The nanobody covered a largely helical surface of a DUF5655 domain-containing protein, a patch rich in alanine, leucine and valine, bordered by charged side chains and a short strand. All structures and binding effects described here were predicted by computation, and none was measured in a laboratory.

Target sequence: MNLQASGAADCVEARWQRLPTTWRLMHERGGSPVLSRGVLALIEAASAEPSLRRLYPFTTRFTLWFSARTSHPFEVVAPAVEPLPGGRFQVLSPTRKRVIGEADTARAAVALVVAGLAQAPYSDPDSDPDADSDPDA

Starting nanobody: QVQLQESGGGLVQPGGSLRLSCAASGDISSLHLLGWYRQSPGKQRELVATIRSDGVAAHVYSVKGRFTISRENAKNAWYLQMNSLKPEDTGVYYCHALDDSDRNSWGQGTQVTVSS

Structure prediction before any mutation:
């Protein structure tokens, strides 16, 4: 029985299964339907990317992040992504200090996230986002 | 691993156009994500544009509206059409591919120089 590999992989998989449900509920209850629908679209697009599927997804407000760790402190290893009020999407450095790009669809935005993960090691000095804000709670 | 080679770089005046090509040594239809990156003098290598196997393309903010990535699976190639070039676009441009096992392949780069 591969408890170590099974345990970490099971945690990541459970998170990918649970996170869309969390955001459907927030969409139904929230006053920001464009933004909450946007986050859900980003989660669904990202879940289809093998390189992101291996990472632990979490959200702060309307920003989707990808961590190499399944518990605090999170270790953000890919660009972050968020919907914009106009229905487009913005891709940010892991620290949110730089805008990498914008896209008209969640799938296009996620393609930028995947491409950003493929770059040489990212060394943004402020790469530790506020993990206490995870709305999965 | 697939081998990648860029072509189409060169010297161009501001406002001009160039088309970069990336030729792959093998079938690109199995490559999940294809891309172009650049490294400007004094800066880190940065993403320019990507295109997925299903044809969905995305471009970084600084080149949106001026650059267009495209792919041609039958020729095992993808392209970056660069219009309205600016001195800030000067740099070495690299093609990139990501396969289904998350393995990266990089070209050796082609110089683009936009003289003011």
């Amino acid at each position: 029985m591969n408890l170590q590999a099974s345990g970490a992989a099971d945690c990541v998989e459970a998170r990918w299964q649970r996170l869309p449900t969390t955001w459907r509920l927030m969409h139904e209850r929230g006053g920001s339907p464009v933004l909450s629908r946007g986050v859900l679209a980003l989660i669904e697009a990202a879940s289809a990317e093998p390189s992101l599927r291996r990472l632990y997804p979490f959200t702060t407000r309307f920003t989707l992040w990808f961590s190499a760790r399944t518990s605090h402190p999170f270790e953000v290893v890919a660009p972050a992504v968020e919907p914009l009020p106009g229905g487009r999407f913005q891709v940010l450095s892991p620290t949110r200090k730089r805008v990498i790009g914008e896209a008209d669809t969640a799938r296009a935005a996620v393609a930028l996230v995947v491409a950003g993960l493929a770059q040489a090691p990212y060394s943004d000095p402020d790469s530790d986002p506020d993990a206490d804000s995870d709305p999965d709670a | 691993q697939v081998q990648l080679q860029e072509s189409g770089g060169g010297l161009v005046q501001p406002g001009g156009s160039l088309r970069l090509s990336c030729a792959a040594s093998g079938d690109i239809s199995s490559l999940h994500l294809l891309g172009w990156y650049r490294q400007s003098p004094g800066k880190q290598r940065e993403l320019v544009a990507t295109i997925r196997s299903d044809g969905v393309a995305a471009h970084v903010y600084s080149v949106k509206g001026r650059f267009t990535i495209s792919r041609e699976n039958a020729k095992n190639a993808w392209y970056l059409q660069m219009n309205s070039l600016k001195p800030e676009d000067t740099g070495v441009y690299y093609c990139h591919a990501l396969d289904d096992s998350d393995r990266n392949s990089w070209g050796q780069g082609t110089q683009v120089t936009v003289s003011s």

Residues are numbered sequentially along each chain, without an antibody scheme. Initially, CDR1, CDR2 and part of the framework lay against the target helix running from Arg107 to Gln119, while CDR3 reached the neighbouring helix bearing Ser51 and Arg54. A script chose the substitutions, and each variant was built on and compared with the running best.

## Round 1: Leu98Val

Leu98Val shortened a CDR3 residue that only grazed the target's Val114. The variant ranked lower and was dropped. No reliable binding arrangement emerged, so its contacts were unknown. Branching close to the backbone may suit this position poorly.

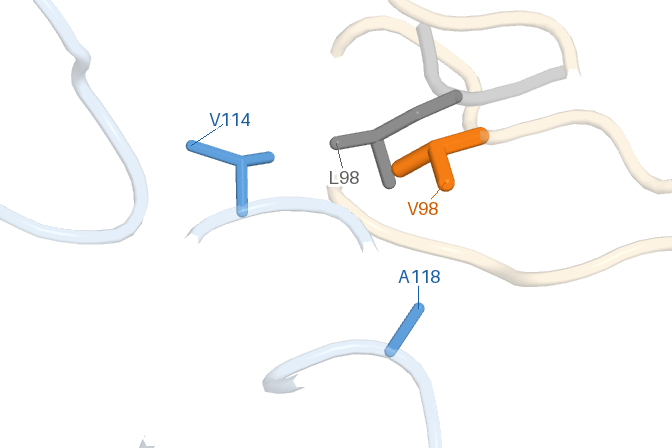
Leu98Val near target Val114 and Ala118, with the old side chain gray, the new one orange and target residues blue. Each close-up shows one of several predicted models, with close polar atoms joined by dashes; the text follows the consensus of the predictions, so the two can differ.

## Round 2: Arg52Ser and Leu98Ile

Leu98Ile revisited that position alongside Arg52Ser in CDR2. Arg52 had formed a salt bridge with target Glu49 and rested on Ala111, close to the like charge of Arg107. The pair was expected to give a weaker binder and was discarded. The complex could not be modelled with confidence. Serine cannot form the bridge, and isoleucine branches like valine, so either might have been responsible.

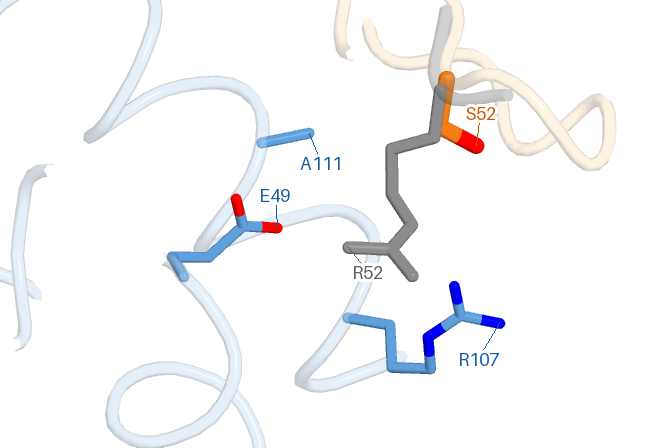
Arg52Ser with target Glu49, Arg107 and Ala111.

## Round 3: Asp99Thr

Asp99Thr removed a charge from a CDR3 residue with no persistent target contact. The variant ranked far higher and became the running best. Thr99 made no lasting contact either, although the binder's Thr50 gained packing against target Leu112. The contacts hardly explained so large a gain, which may have reflected a change in loop conformation.

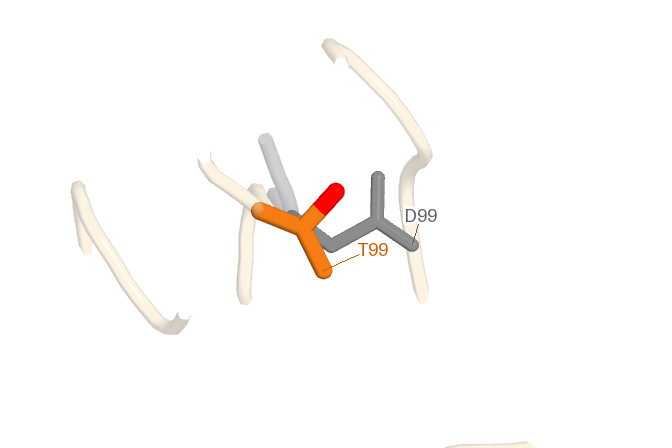
Asp99Thr, with no target residue close enough to draw.

## Round 4: Asp100Tyr and Asp102Val

Asp100Tyr and Asp102Val also altered CDR3. Asp100 had brushed target Pro50, while Asp102 lay against Ser51 and Arg54 and formed a salt bridge with the latter. The result was expected to be a stronger binder, and both were carried forward. Tyr100 remained marginal, whereas Val102 settled on target Pro50 and Ser51. Nonpolar packing may have outweighed the lost bridge, but neither substitution was tested alone.

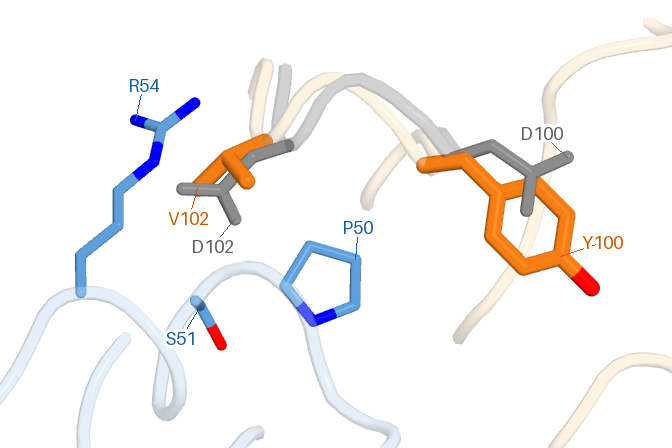
Asp100Tyr and Asp102Val with target Pro50, Ser51 and Arg54.

## Round 5: Arg103Glu

Arg103Glu reversed the charge of a CDR3 residue lacking any regular contact with the target. The ranking was essentially unchanged, and arginine was retained. Glutamate also stayed clear of the target, suggesting that charge mattered little here.

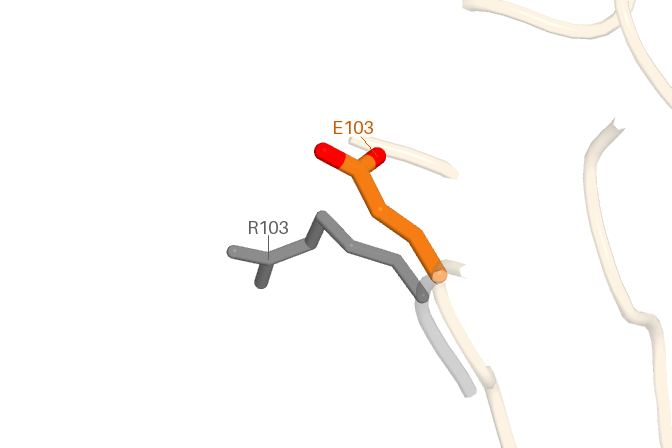
Arg103Glu, with no target residue within drawing range.

## Round 6: Thr50Arg and Tyr100Trp

Thr50Arg replaced a CDR2 residue nestled against target Ala111, Leu112 and Ala115, while Tyr100Trp enlarged one at the fringe of target Pro50. The variant ranked far lower and was rejected. Its placement on the target was uncertain. A long, charged arginine probably fitted badly against the nonpolar helix face, although tryptophan could have contributed.

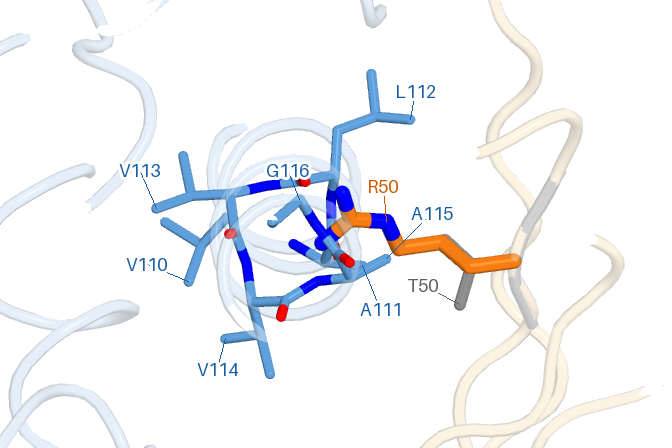
Thr50Arg beside target Ala111, Leu112 and Ala115, with the variant laid onto the earlier design's pose.

## Round 7: Arg52Gln

Arg52Gln neutralized the binder residue that bridged to target Glu49 and leaned on Arg107 and Ala111. A weaker binder was expected, so arginine stayed. Gln52 kept the Ala111 contact and hydrogen-bonded to both the backbone and side chain of Arg107, but the binder's Val56 lost its packing on that arginine. The new bonds and relief from repulsion apparently did not repay the lost salt bridge.

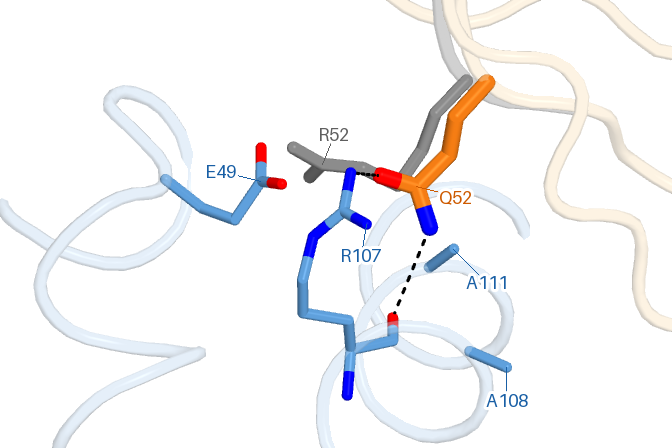
Arg52Gln with target Glu49, Arg107, Ala108 and Ala111.

## Round 8: Arg52Trp and Val56Tyr

Arg52Trp and Val56Tyr put aromatic rings into CDR2, replacing the partner of target Glu49 and a valine resting on target Arg107 and Ala108. This combination ranked far lower and was abandoned. No dependable model of the complex resulted. The salt bridge was again impossible, and either ring may have crowded the helix.

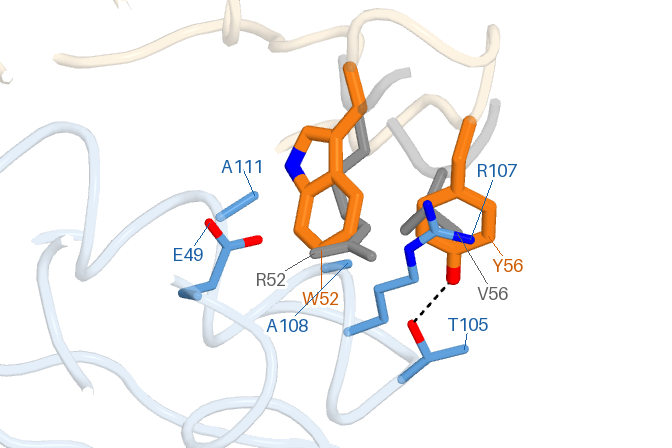
Arg52Trp and Val56Tyr with target Glu49, Arg107, Ala108 and Ala111.

## Round 9: Leu33Phe and Ala58Tyr

Leu33Phe enlarged a CDR1 residue lying on target Val114 and Ala115, and Ala58Tyr a CDR2 residue lying on target Ala108 and Leu112. The design was expected to be a much weaker binder and was not kept. Its binding orientation remained unresolved. Both original residues already met the helix, so there was plausibly too little room for one or both rings.

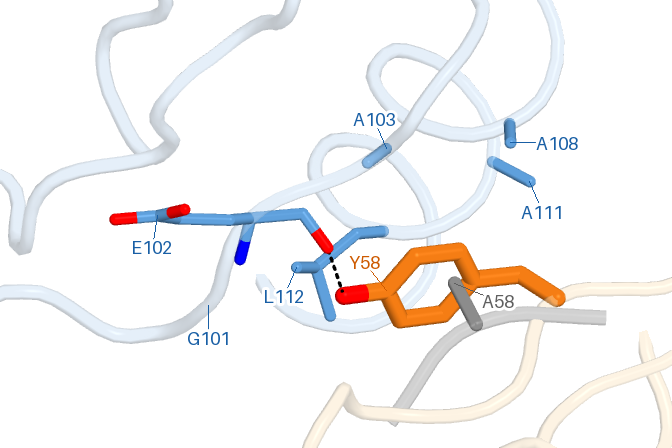
Ala58Tyr with target Ala108, Ala111, Leu112 and the strand around Glu102.

## Round 10: Tyr100Leu

Tyr100Leu exchanged the CDR3 ring that skimmed target Pro50 for an aliphatic side chain. The two designs ranked about level, and tyrosine remained. Leucine made similarly slight contact, implying that the ring offered nothing special.

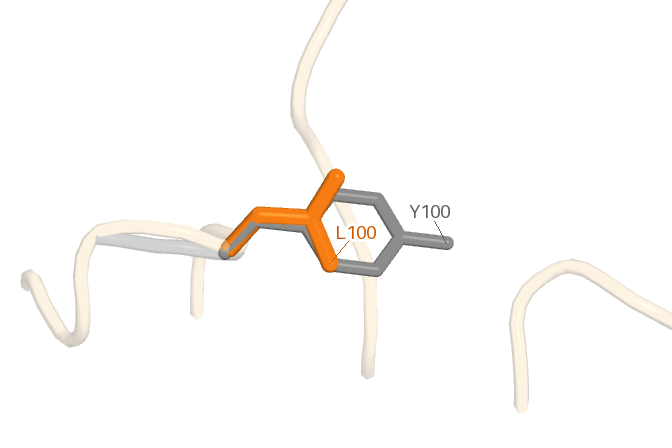
Tyr100Leu, with the old binder laid onto the new pose and no target residue near enough to draw.

## Round 11: Leu33Gln

Leu33Gln introduced a polar group where the binder's leucine had packed on target Val114 and Ala115. Expected to be a stronger binder, this variant became the running best. Gln33 hydrogen-bonded to the backbone of target Ala111 and packed on Ala111 and Val114, while the binder's Leu47 lost contact with target Leu112. The slender, flexible glutamine probably helped by reaching a backbone partner while preserving some packing.

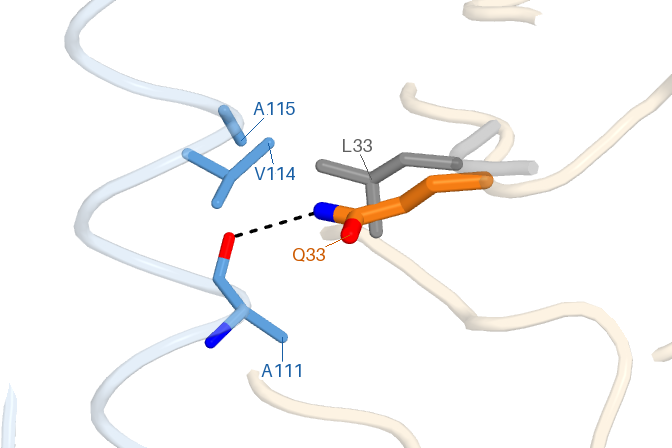
Leu33Gln with target Ala111, Val114 and Ala115.

## Round 12: Tyr100Lys

Tyr100Lys placed a positive charge at the CDR3 position just reaching target Pro50. Predicted binding scarcely moved, and the running best stood. Lysine touched Pro50 only faintly, like tyrosine and leucine, consistent with a tolerant position at the rim.

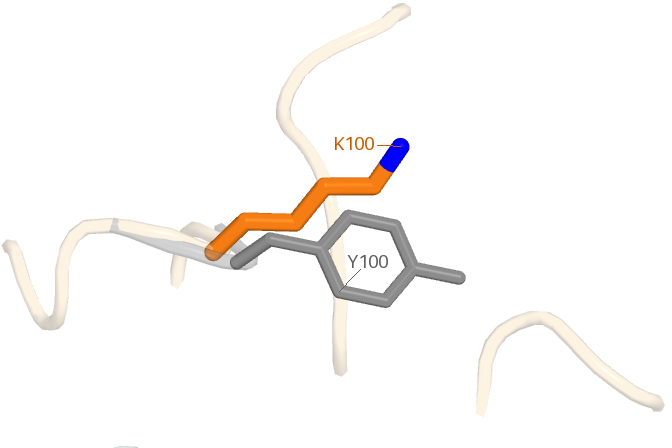
Tyr100Lys, with no target residue close enough to show.

## Round 13: Ala57Arg

Ala57Arg lengthened a CDR2 residue in glancing contact with target Ala108. The variant ranked much the same and was not adopted. Arginine added no substantial contact, probably because it pointed away from the helix.

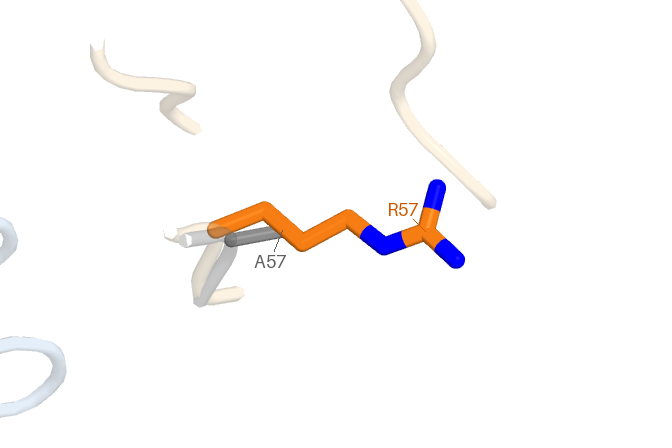
Ala57Arg, with no target residue near enough to draw.

## Round 14: Ala58Leu and Val102Thr

Ala58Leu added bulk against target Ala108 and Leu112, and Val102Thr added a hydroxyl against target Pro50 and Ser51. Together they ranked far lower and were discarded. Both new residues kept those partners, but the binder's His32, Thr50 and Val56 lost packing on target Glu49, Leu112 and Arg107, respectively. Leucine may have wedged the surfaces apart, though a cost from the more polar threonine could not be excluded.

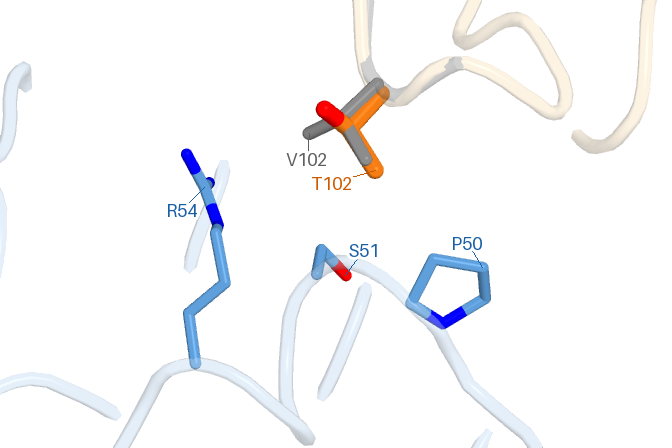
Val102Thr with target Pro50, Ser51 and Arg54.

## Round 15: His32Tyr and Ala58Ser

His32Tyr changed a CDR1 residue that hydrogen-bonded to and packed on target Glu49, while Ala58Ser changed the alanine facing target Ala108 and Leu112. The variant was expected to be a far weaker binder and was set aside. Tyr32 preserved both interactions. Ser58 hydrogen-bonded to the Ala108 backbone and still touched Leu112, which the binder's Thr50 no longer packed against. These modest differences did not explain the size of the drop or identify its source.

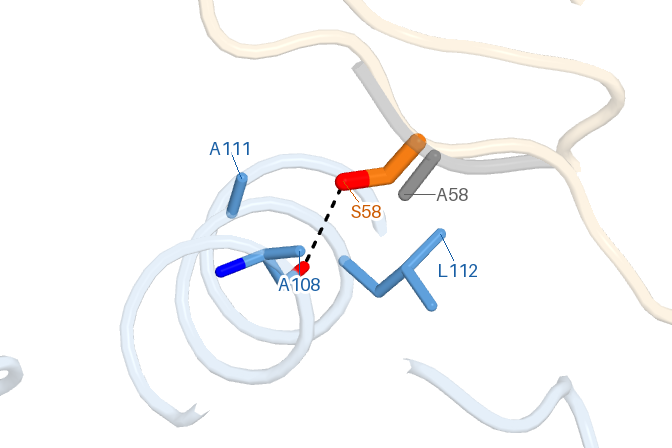
Ala58Ser with target Ala108, Ala111 and Leu112.

## Round 16: Val56Ile

Val56Ile slightly extended the CDR2 side chain resting on target Arg107 and Ala108. No clear change in rank followed, and valine was kept. Isoleucine held both contacts, while the binder's Ala58 lost its packing on Ala108, so the extra carbon seemingly brought no net benefit.

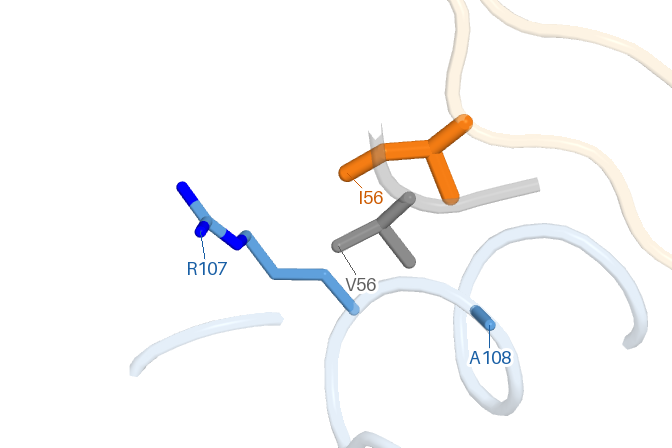
Val56Ile with target Arg107 and Ala108.

## Round 17: Thr50Trp

Thr50Trp placed the largest side chain where the binder's threonine met target Ala111, Leu112 and Ala115. It ranked far lower and was rejected. No trustworthy bound structure was obtained. Taken with the earlier arginine variant, this suggested that the position had little room for bulk.

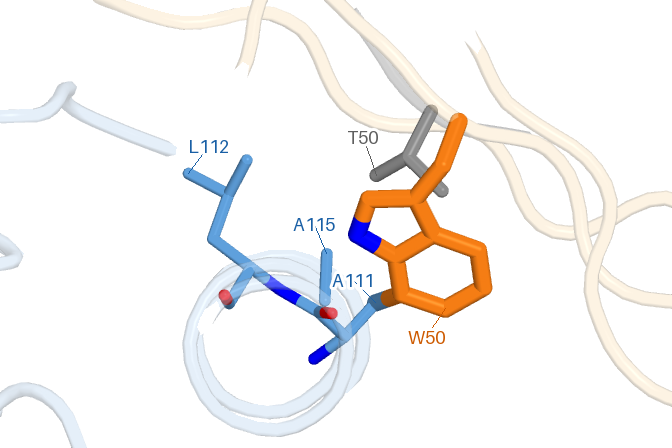
Thr50Trp with target Ala111, Leu112 and Ala115.

## What the predictions favored

The best design came from round 11 and carried Leu33Gln, Asp99Thr, Asp100Tyr and Asp102Val. It ranked far higher than the start, with a confidently modelled interface.

Final nanobody: QVQLQESGGGLVQPGGSLRLSCAASGDISSLHQLGWYRQSPGKQRELVATIRSDGVAAHVYSVKGRFTISRENAKNAWYLQMNSLKPEDTGVYYCHALTYSVRNSWGQGTQVTVSS

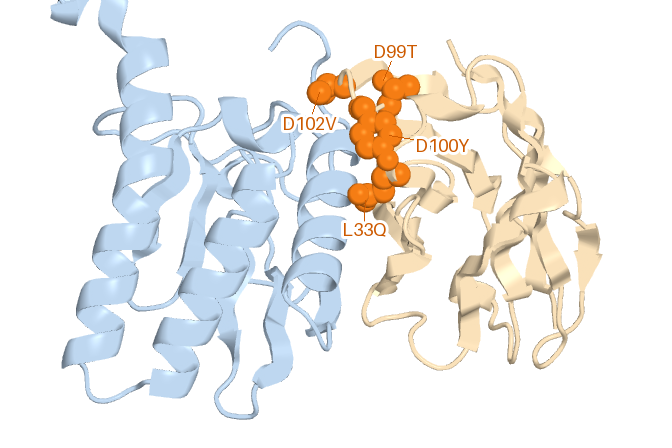
The final complex, with the target pale blue, the binder pale orange and side chains differing from the start as orange spheres.

Several framework contacts were never varied. The binder's Tyr37 hydrogen-bonded to the backbone of target Ala115, its Arg45 and Leu47 backbones bonded to Gln119, and its Tyr61 lay along target residues 99 to 102, bonding to Ile100 and Glu102.

Against the target's central helix, the predictions favored compact binder residues: threonine at 50, valine or isoleucine at 56, and probably alanine at 58, which was only changed in pairs. Glutamine at 33 supplied a hydrogen bond to the target backbone. At the charged edge, the favored design kept Arg52 and His32 on target Glu49, and the untested Asp54 on target Arg107. In CDR3, the predictions favored leucine at 98, threonine over aspartate at 99 and, tentatively, valine at 102, while positions 100 and 103, like 57 in CDR2, tolerated the alternatives tried singly. They argued against bulky side chains facing the central helix and against giving up the salt bridge to target Glu49.